# Fitting a nanobody to a PAAR domain-containing protein

A protein surface that mixes hydrophobic side chains with polar groups poses a chemical problem: a binder must cover the former without stripping the latter of water and leaving them unpaired. A site of this kind, formed by the strands and loops of a PAAR domain-containing protein, was the target for a nanobody (VHH). All structures and outcomes were computed, with effects on binding inferred from scored models rather than measured.

Target sequence: MSRPYITIGSPTTGGGKVITANRRFLINGKAIACVGDKATCPTHKTVATIIAGDNHMLVMGKAAAQHNSPLSCGCKCIADQSLTVGNN

Starting nanobody: QVQLQESGGGLVQAGGSLRLSCAGSGRTLSDYTVAWFRQAPGKEREFVSSIGAGNGFTVYRDSVKGRFTIARDNAANAVYLQMNSLKPEDTAVYYCAAIDARTFEMYWGQGTQVTVSS

Predicted complex (target, then binder):
């Protein structure tokens, strides 16, 4: 089962957005976000870190973030594009 | 389901060290991202560190980077948090969580108390 990947600007369940990503790897013209990347979180009043992703899609040694990837604040990333590259 | 049990907490003086263990049963922890969270009285639970499934990429909250080290021991089906140079603000109940890479469901341990005296 595959889930869409997260890119810079992707929204979060906390009303925030992903603010860092790997600019060398693009999905639909937007930089892909990975474990270790940051998102704003208005709900928790913090900048959170993506803590899990697709372990089969490594970008510079970091798992690419996917729809529902957890953030350190407890919120989740929301994919706003449909492209996936996952394997089972 | 994976089941988690934390251990290794206790009372320690500032500047001291502790090693927390997160032991898994029912499933192999190497298939999960394992994260440590902590919660001090009257505060929200906060992320401390994680180690990824697969290649073991590590993430740390800024305030513990350089002092805490997360490591995986697959033979023991466990993840450890080595905490050095402890400070009173590190006082909290520490929880480990296993994050399923396929569903992103989180499975939590019961927590272990760490108290750092000044």
């Amino acid at each position: 089962m595959s889930r869409p990947y997260i890119t810079i600007g992707s929204p979060t369940t906390g009303g925030g957005k992903v603010i860092t990503a790997n600019r060398r790897f693009l999905i639909n013209g937007k930089a892909i976000a990975c474990v270790g990347d940051k998102a704003t979180c208005p709900t928790h009043k913090t900048v959170a870190t993506i803590i899990a992703g697709d372990n089969h899609m490594l970008v510079m040694g970091k798992a690419a973030a996917q729809h529902n990837s957890p953030l350190s604040c407890g919120c989740k990333c929301i994919a706003d594009q449909s492209l996936t590259v996952g394997n089972n | 389901q994976v089941q988690l049990q934390e251990s290794g907490g206790g009372l320690v003086q500032a500047g001291g060290s502790l090693r927390l263990s997160c032991a898994g049963s029912g499933r192999t922890l190497s298939d999960y991202t394992v994260a440590w969270f902590r919660q001090a009285p009257g505060k929200e639970r906060e992320f401390v560190s994680s180690i990824g499934a697969g290649n073991g990429f590590t993430v740390y909250r800024d305030s513990v980077k350089g002092r805490f080290t997360i490591a995986r021991d697959n033979a023991a089906n466990a993840v450890y948090l080595q905490m050095n140079s402890l400070k009173p603000e590190d006082t909290a109940v520490y929880y480990c969580a296993a994050i399923d890479a396929r569903t992103f469901e989180m499975y939590w341990g019961q927590g272990t108390q760490v108290t750092v005296s000044s």

Numbering ran sequentially along each chain, not by an antibody scheme. In the starting model, Phe104 of the nanobody's third binding loop (CDR3) lay against target Arg3, Ala52, Gly53, Gln66, Asn68, Ser69 and Pro70. Its loop neighbour Ile99 met target Ile51 and Pro70, CDR2 Phe57 met target Val35 and Lys62, and framework Phe47 met target Ile51 and Ser72.

## Step 1: F104L

The substitution F104L was predicted to be strongly deleterious, and the starting design remained the running best. Phenylalanine had covered a broad target patch around Asn68 and Pro70, whereas leucine gave no reliable binding mode. A smaller, branched side chain probably could not replace the flat ring.

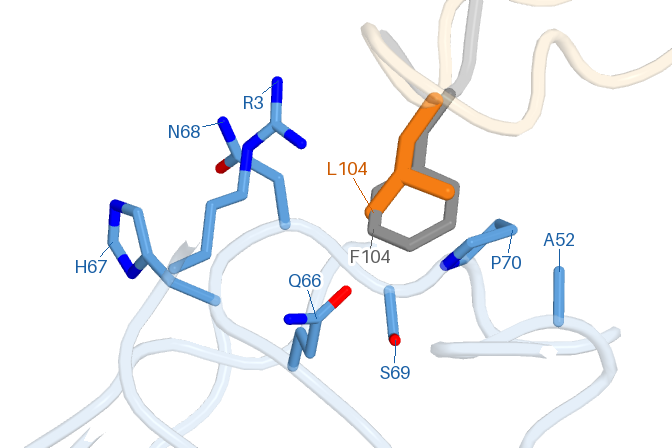
F104L is shown near target Arg3, Asn68 and Pro70, with the old side chain gray, the new one orange and target residues blue. Each close-up shows one of several predicted models, with close polar atoms joined by dashes; the text counts only contacts that most of the models share.

## Step 2: A101N

With A101N in CDR3, the modelled interface improved, giving a new running best. Alanine had only grazed target Arg3, Gly53 and Asn55. Asparagine rested against target Asn55 and hydrogen-bonded to both it and the Gly53 backbone, so the amide probably helped by pairing with nearby polar groups.

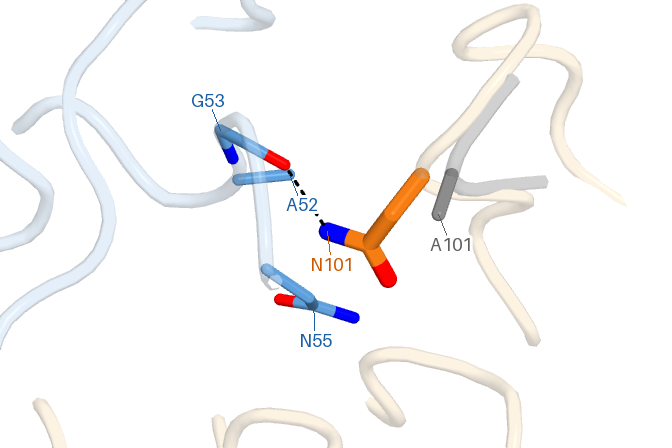
A101N is shown beside target Ala52, Gly53 and Asn55.

## Step 3: A53V, F57R, N101P and F104Y

The combination of A53V, F57R, N101P and F104Y was far inferior by the score and was discarded. No dependable pose emerged. Losing the binder's Phe57 ring or Asn101 hydrogen bonds may have mattered, but the four effects could not be separated.

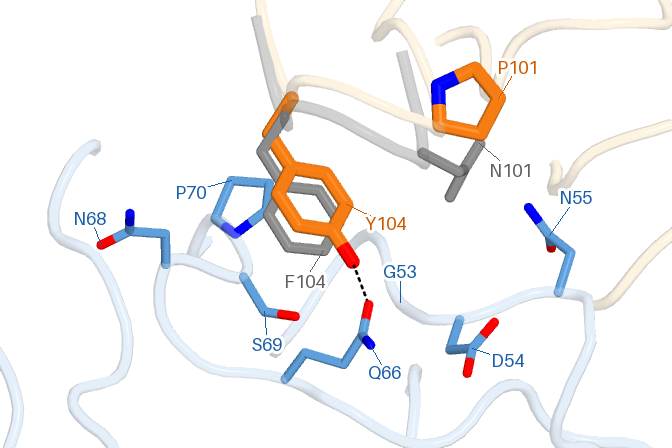
F104Y and N101P are shown with target Gly53, Asn55, Gln66 and Pro70.

## Step 4: T103D

T103D was predicted to be neutral and was not retained. At this CDR3 position, threonine and aspartate alike only brushed target Arg3, so the added negative charge apparently found no useful salt bridge.

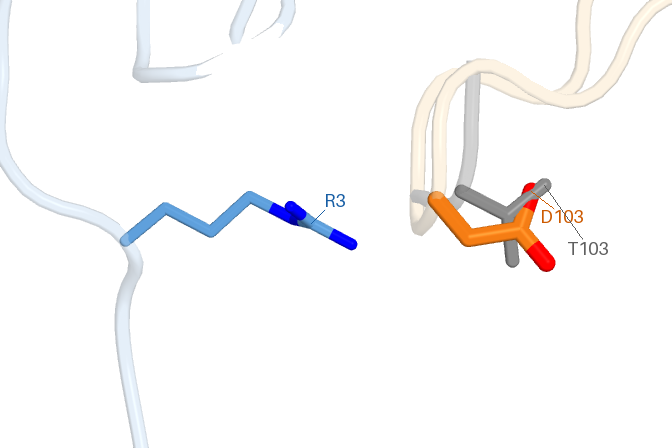
T103D is shown next to target Arg3.

## Step 5: F57G, V59R, N101L and T103V

The modelled interface deteriorated sharply with F57G, V59R, N101L and T103V, and the running best stood. The variant could not be placed with confidence. It had lost the ring against target Val35, the valine against target Thr49 and the amide bonded to target Asn55, any of which could have contributed.

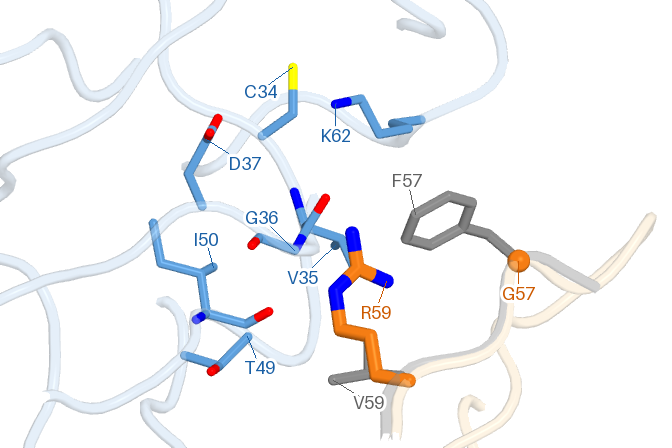
V59R and F57G are laid onto the earlier design's pose, near target Val35, Thr49 and Lys62.

## Step 6: F57R, I99L and T103S

Together, F57R, I99L and T103S were predicted to be highly deleterious and were dropped. The pose was again uncertain. Arginine may have been a poor partner for the target's hydrophobic Val35 and positive Lys62, or leucine's different branching may have spoiled the fit against target Ile51 and Pro70.

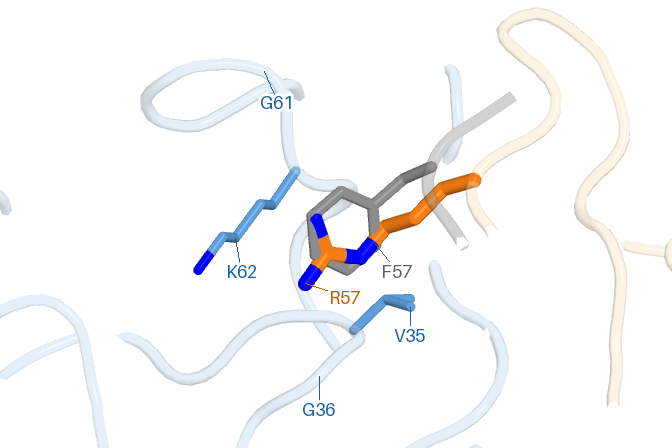
F57R is shown with target Val35, Gly36, Gly61 and Lys62.

## Step 7: G52N, T103D and F104Y

The variant carrying G52N, T103D and F104Y was superior by the score and became the running best. Binder Tyr104 kept the ring's contacts and reached target Arg3. It also hydrogen-bonded to target Gln66, the Gly53 backbone and, through its own backbone, Lys76. In CDR2, where glycine had made no steady contact, Asn52 touched target Val35 and bonded to the Ile51 backbone.

Elsewhere, binder Thr33 gained contact with target Ala52, while binder Asn101 lost its bond to target Asn55. Since T103D had been neutral alone and remained peripheral, the other two substitutions were the likelier contributors.

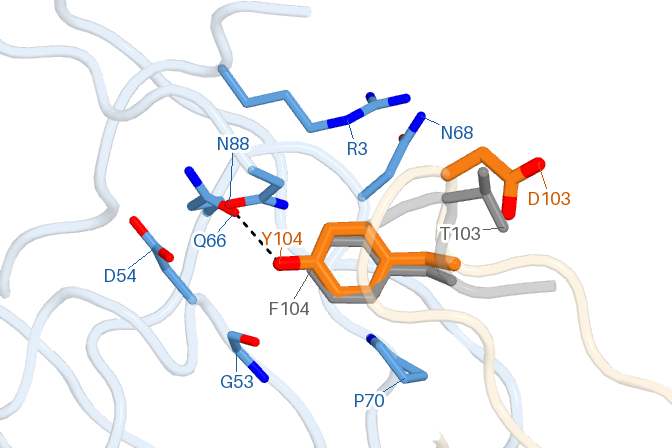
F104Y and T103D are shown with target Arg3, Gly53, Gln66 and Pro70.

## Step 8: Y104W

Y104W was predicted to be deleterious, so tyrosine stayed. Tryptophan covered much of the same patch and bonded to the target's His67 backbone, but it lost the Arg3 contact and the bonds to Gly53, Gln66 and Lys76. A larger ring apparently did not compensate.

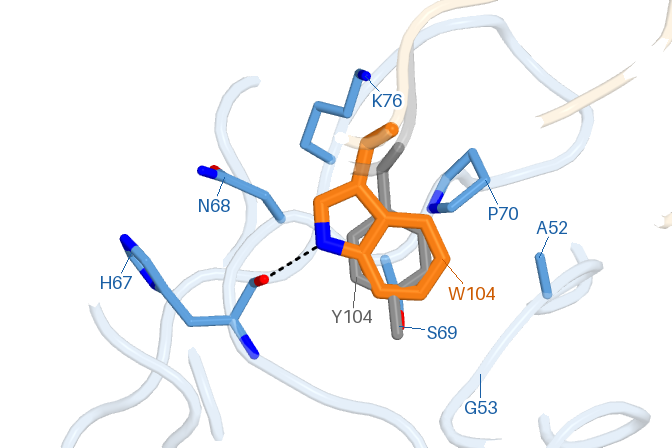
Y104W is shown among target Gly53, His67, Pro70 and Lys76.

## Step 9: F57Y, I99V and Y104F

With F57Y, I99V and Y104F, the modelled interface deteriorated, and none was carried forward. Binder Tyr57 preserved the contacts with target Val35 and Lys62. However, the shorter Val99 touched target Ala52 instead of Ile51 and Pro70, binder Phe104 lacked tyrosine's hydrogen bonds, and binder Asn52 left target Val35. The CDR3 losses offered a plausible explanation, though neither was isolated.

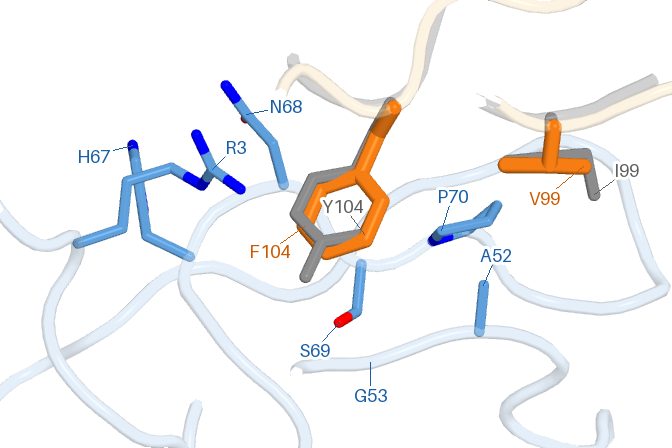
Y104F and I99V are shown with target Arg3, Ala52, Asn68 and Pro70.

## Step 10: I99Q

I99Q alone proved far inferior by the score and was rejected. Isoleucine had lain against target Ile51 and Pro70, whereas glutamine yielded no convincing complex. This hydrophobic patch probably offered an amide little in return for the water it would shed.

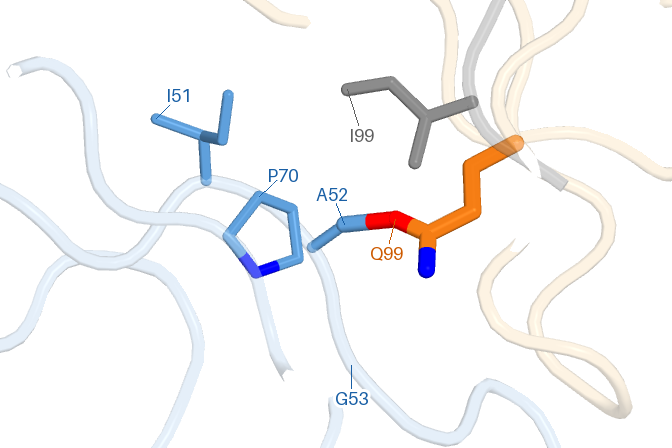
I99Q is shown beside target Ile51, Ala52 and Pro70.

## Step 11: V59R, I99N, D103Q and Y104Q

The set V59R, I99N, D103Q and Y104Q was predicted to be severely deleterious, leaving the running best unchanged. Polar side chains replaced those that had covered target Thr49, Ile51 and Pro70, and no trustworthy pose remained. This was consistent with a need for nonpolar contact, without singling out a position.

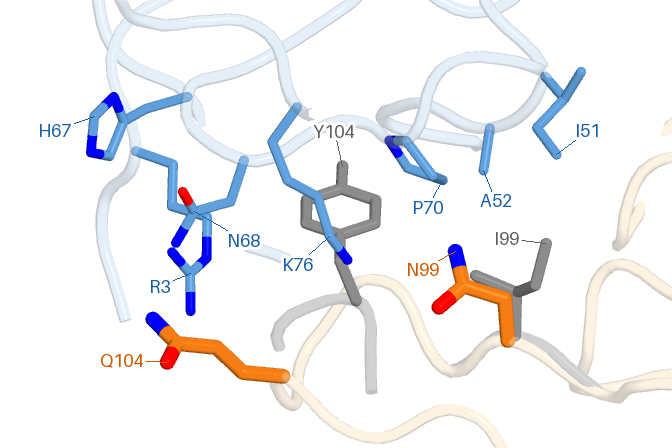
Y104Q and I99N are laid onto the earlier design's pose, near target Ile51, Asn68 and Pro70.

## Step 12: V59A

After V59A in CDR2, the modelled interface deteriorated greatly, and valine was kept. It had rested on target Thr49, and with alanine the nanobody had no well-defined placement. The two lost methyl groups may have supplied important packing, although so modest a contact did not fully explain the size of the effect.

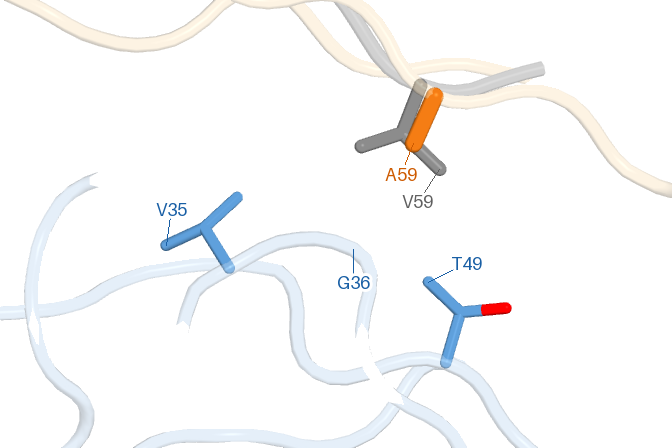
V59A is shown with target Val35, Gly36 and Thr49.

## Step 13: L29F, A53V, G54R and F57Y

L29F, A53V, G54R and F57Y were jointly predicted to be beneficial, and all entered the running best. In CDR2, Arg54 lay against target Asn55, where glycine had made no lasting contact, and Tyr57 kept the ring on target Val35 and Lys62. Binder Phe29 and Val53 had no steady target contacts.

Binder Asn52 gained a hydrogen bond to target Asn55 but left Val35. Binder Thr33 also lost its packing on target Ala52, and binder Asn101 its bond to target Gly53. Closer engagement of target Asn55 may have outweighed these losses, but no single substitution could be credited.

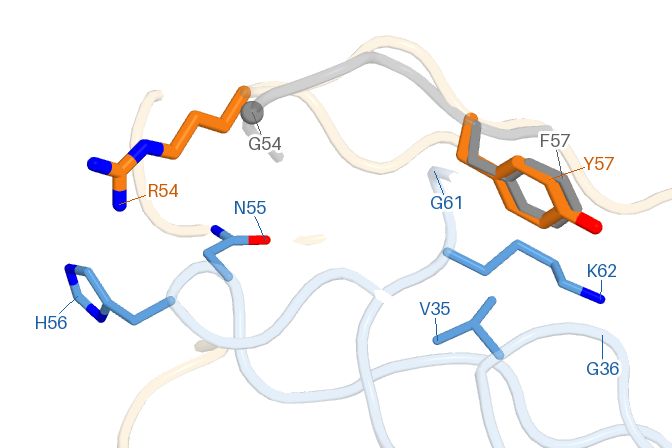
F57Y and G54R are shown with target Val35, Asn55 and Lys62.

## Step 14: T33Y

T33Y, in CDR1, was inferior by the score and was set aside. Threonine had only skimmed target Ile51 and Ala52. Tyrosine pressed against target Val35, Ala52 and Gly53 and bonded to Asn55 and the Gly53 backbone, while binder Tyr104 regained its own bond to that backbone. These added contacts did not explain the decline.

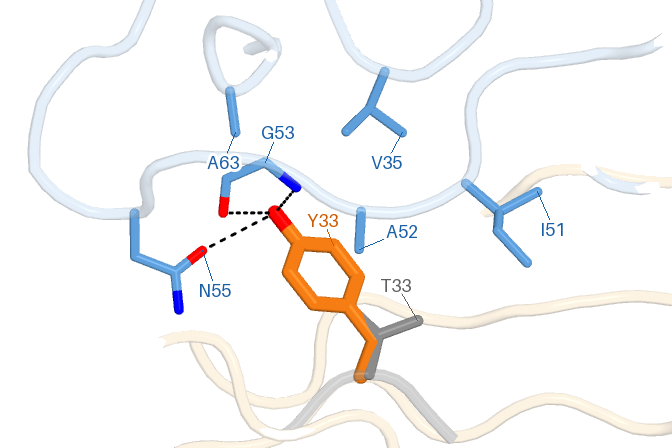
T33Y is shown among target Val35, Ala52, Gly53 and Asn55.

## Step 15: N52T, R54G, Y57R and N101P

With N52T, R54G, Y57R and N101P, the modelled interface deteriorated steeply, and the running best held. The side chains engaging target Asn55 were all replaced, as was the ring on target Val35 and Lys62. Either change might have accounted for the lack of a reliable pose.

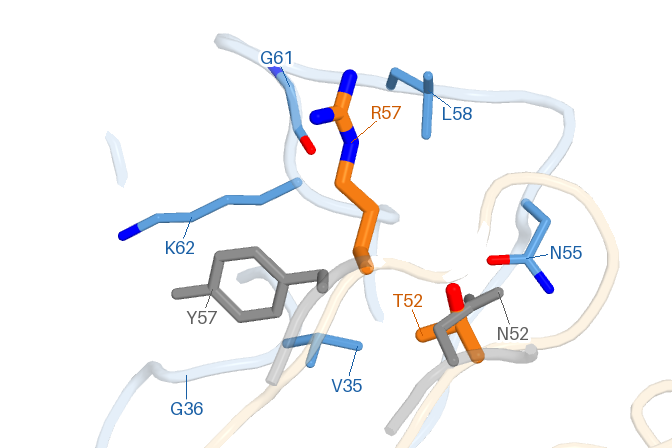
Y57R and N52T are shown with target Val35, Asn55 and Lys62.

## Step 16: R54K, Y57L, N101F and D103E

R54K, Y57L, N101F and D103E were together predicted to be strongly deleterious and were not adopted. Charges were conserved, yet the binding mode became uncertain. Losing the ring beside target Val35 or crowding target Asn55 with phenylalanine were possible causes.

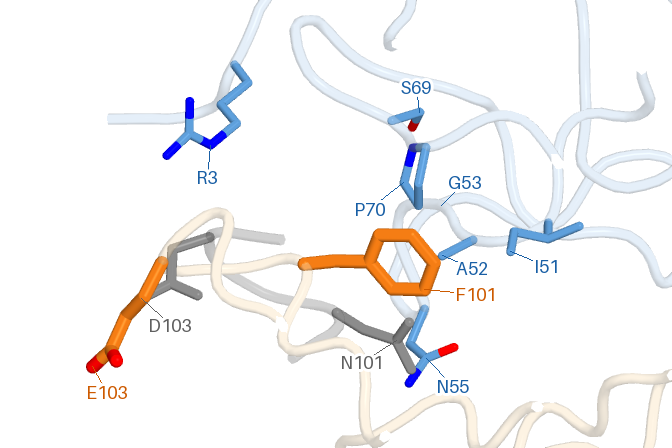
N101F and D103E are laid onto the earlier design's pose, near target Arg3, Gly53 and Asn55.

## The resulting design

The best design overall came from step 13 and carried L29F, G52N, A53V, G54R, F57Y, A101N, T103D and F104Y. It was far superior to the start by the score, and its interface was predicted with confidence.

Final nanobody: QVQLQESGGGLVQAGGSLRLSCAGSGRTFSDYTVAWFRQAPGKEREFVSSINVRNGYTVYRDSVKGRFTIARDNAANAVYLQMNSLKPEDTAVYYCAAIDNRDYEMYWGQGTQVTVSS

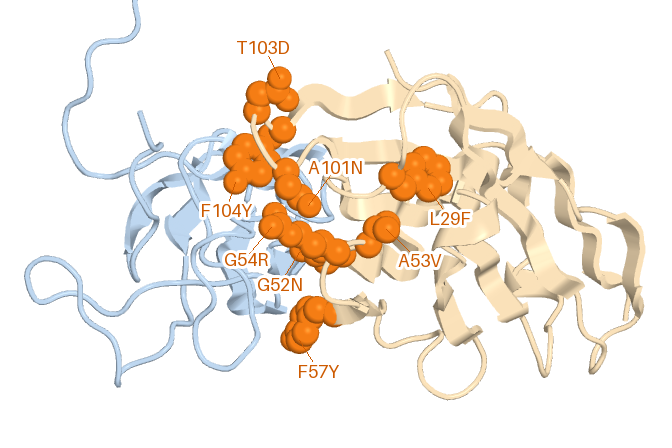
The final complex is shown with the target pale blue, the binder pale orange and side chains that differ from the start as orange spheres.

The predictions favored a hydrophobic core of binder contacts: Ile99 against target Ile51 and Pro70, Val59 against target Thr49, and Phe47, which was never varied, against target Ile51 and Ser72. Binder position 104 favored a six-membered aromatic ring, and the best designs used tyrosine, which also hydrogen-bonded to target Gln66. Either phenylalanine or tyrosine at binder position 57 covered target Val35 and Lys62. Around target Asn55, the favored design placed the polar side chains Asn52, Arg54 and Asn101.

Single substitutions in the binder argued against leucine or tryptophan at 104, glutamine at 99, alanine at 59 and tyrosine at 33. Nonaromatic residues at 57, and proline or large hydrophobic residues at 101, were also disfavored in the predictions, though only ever in combination with other changes.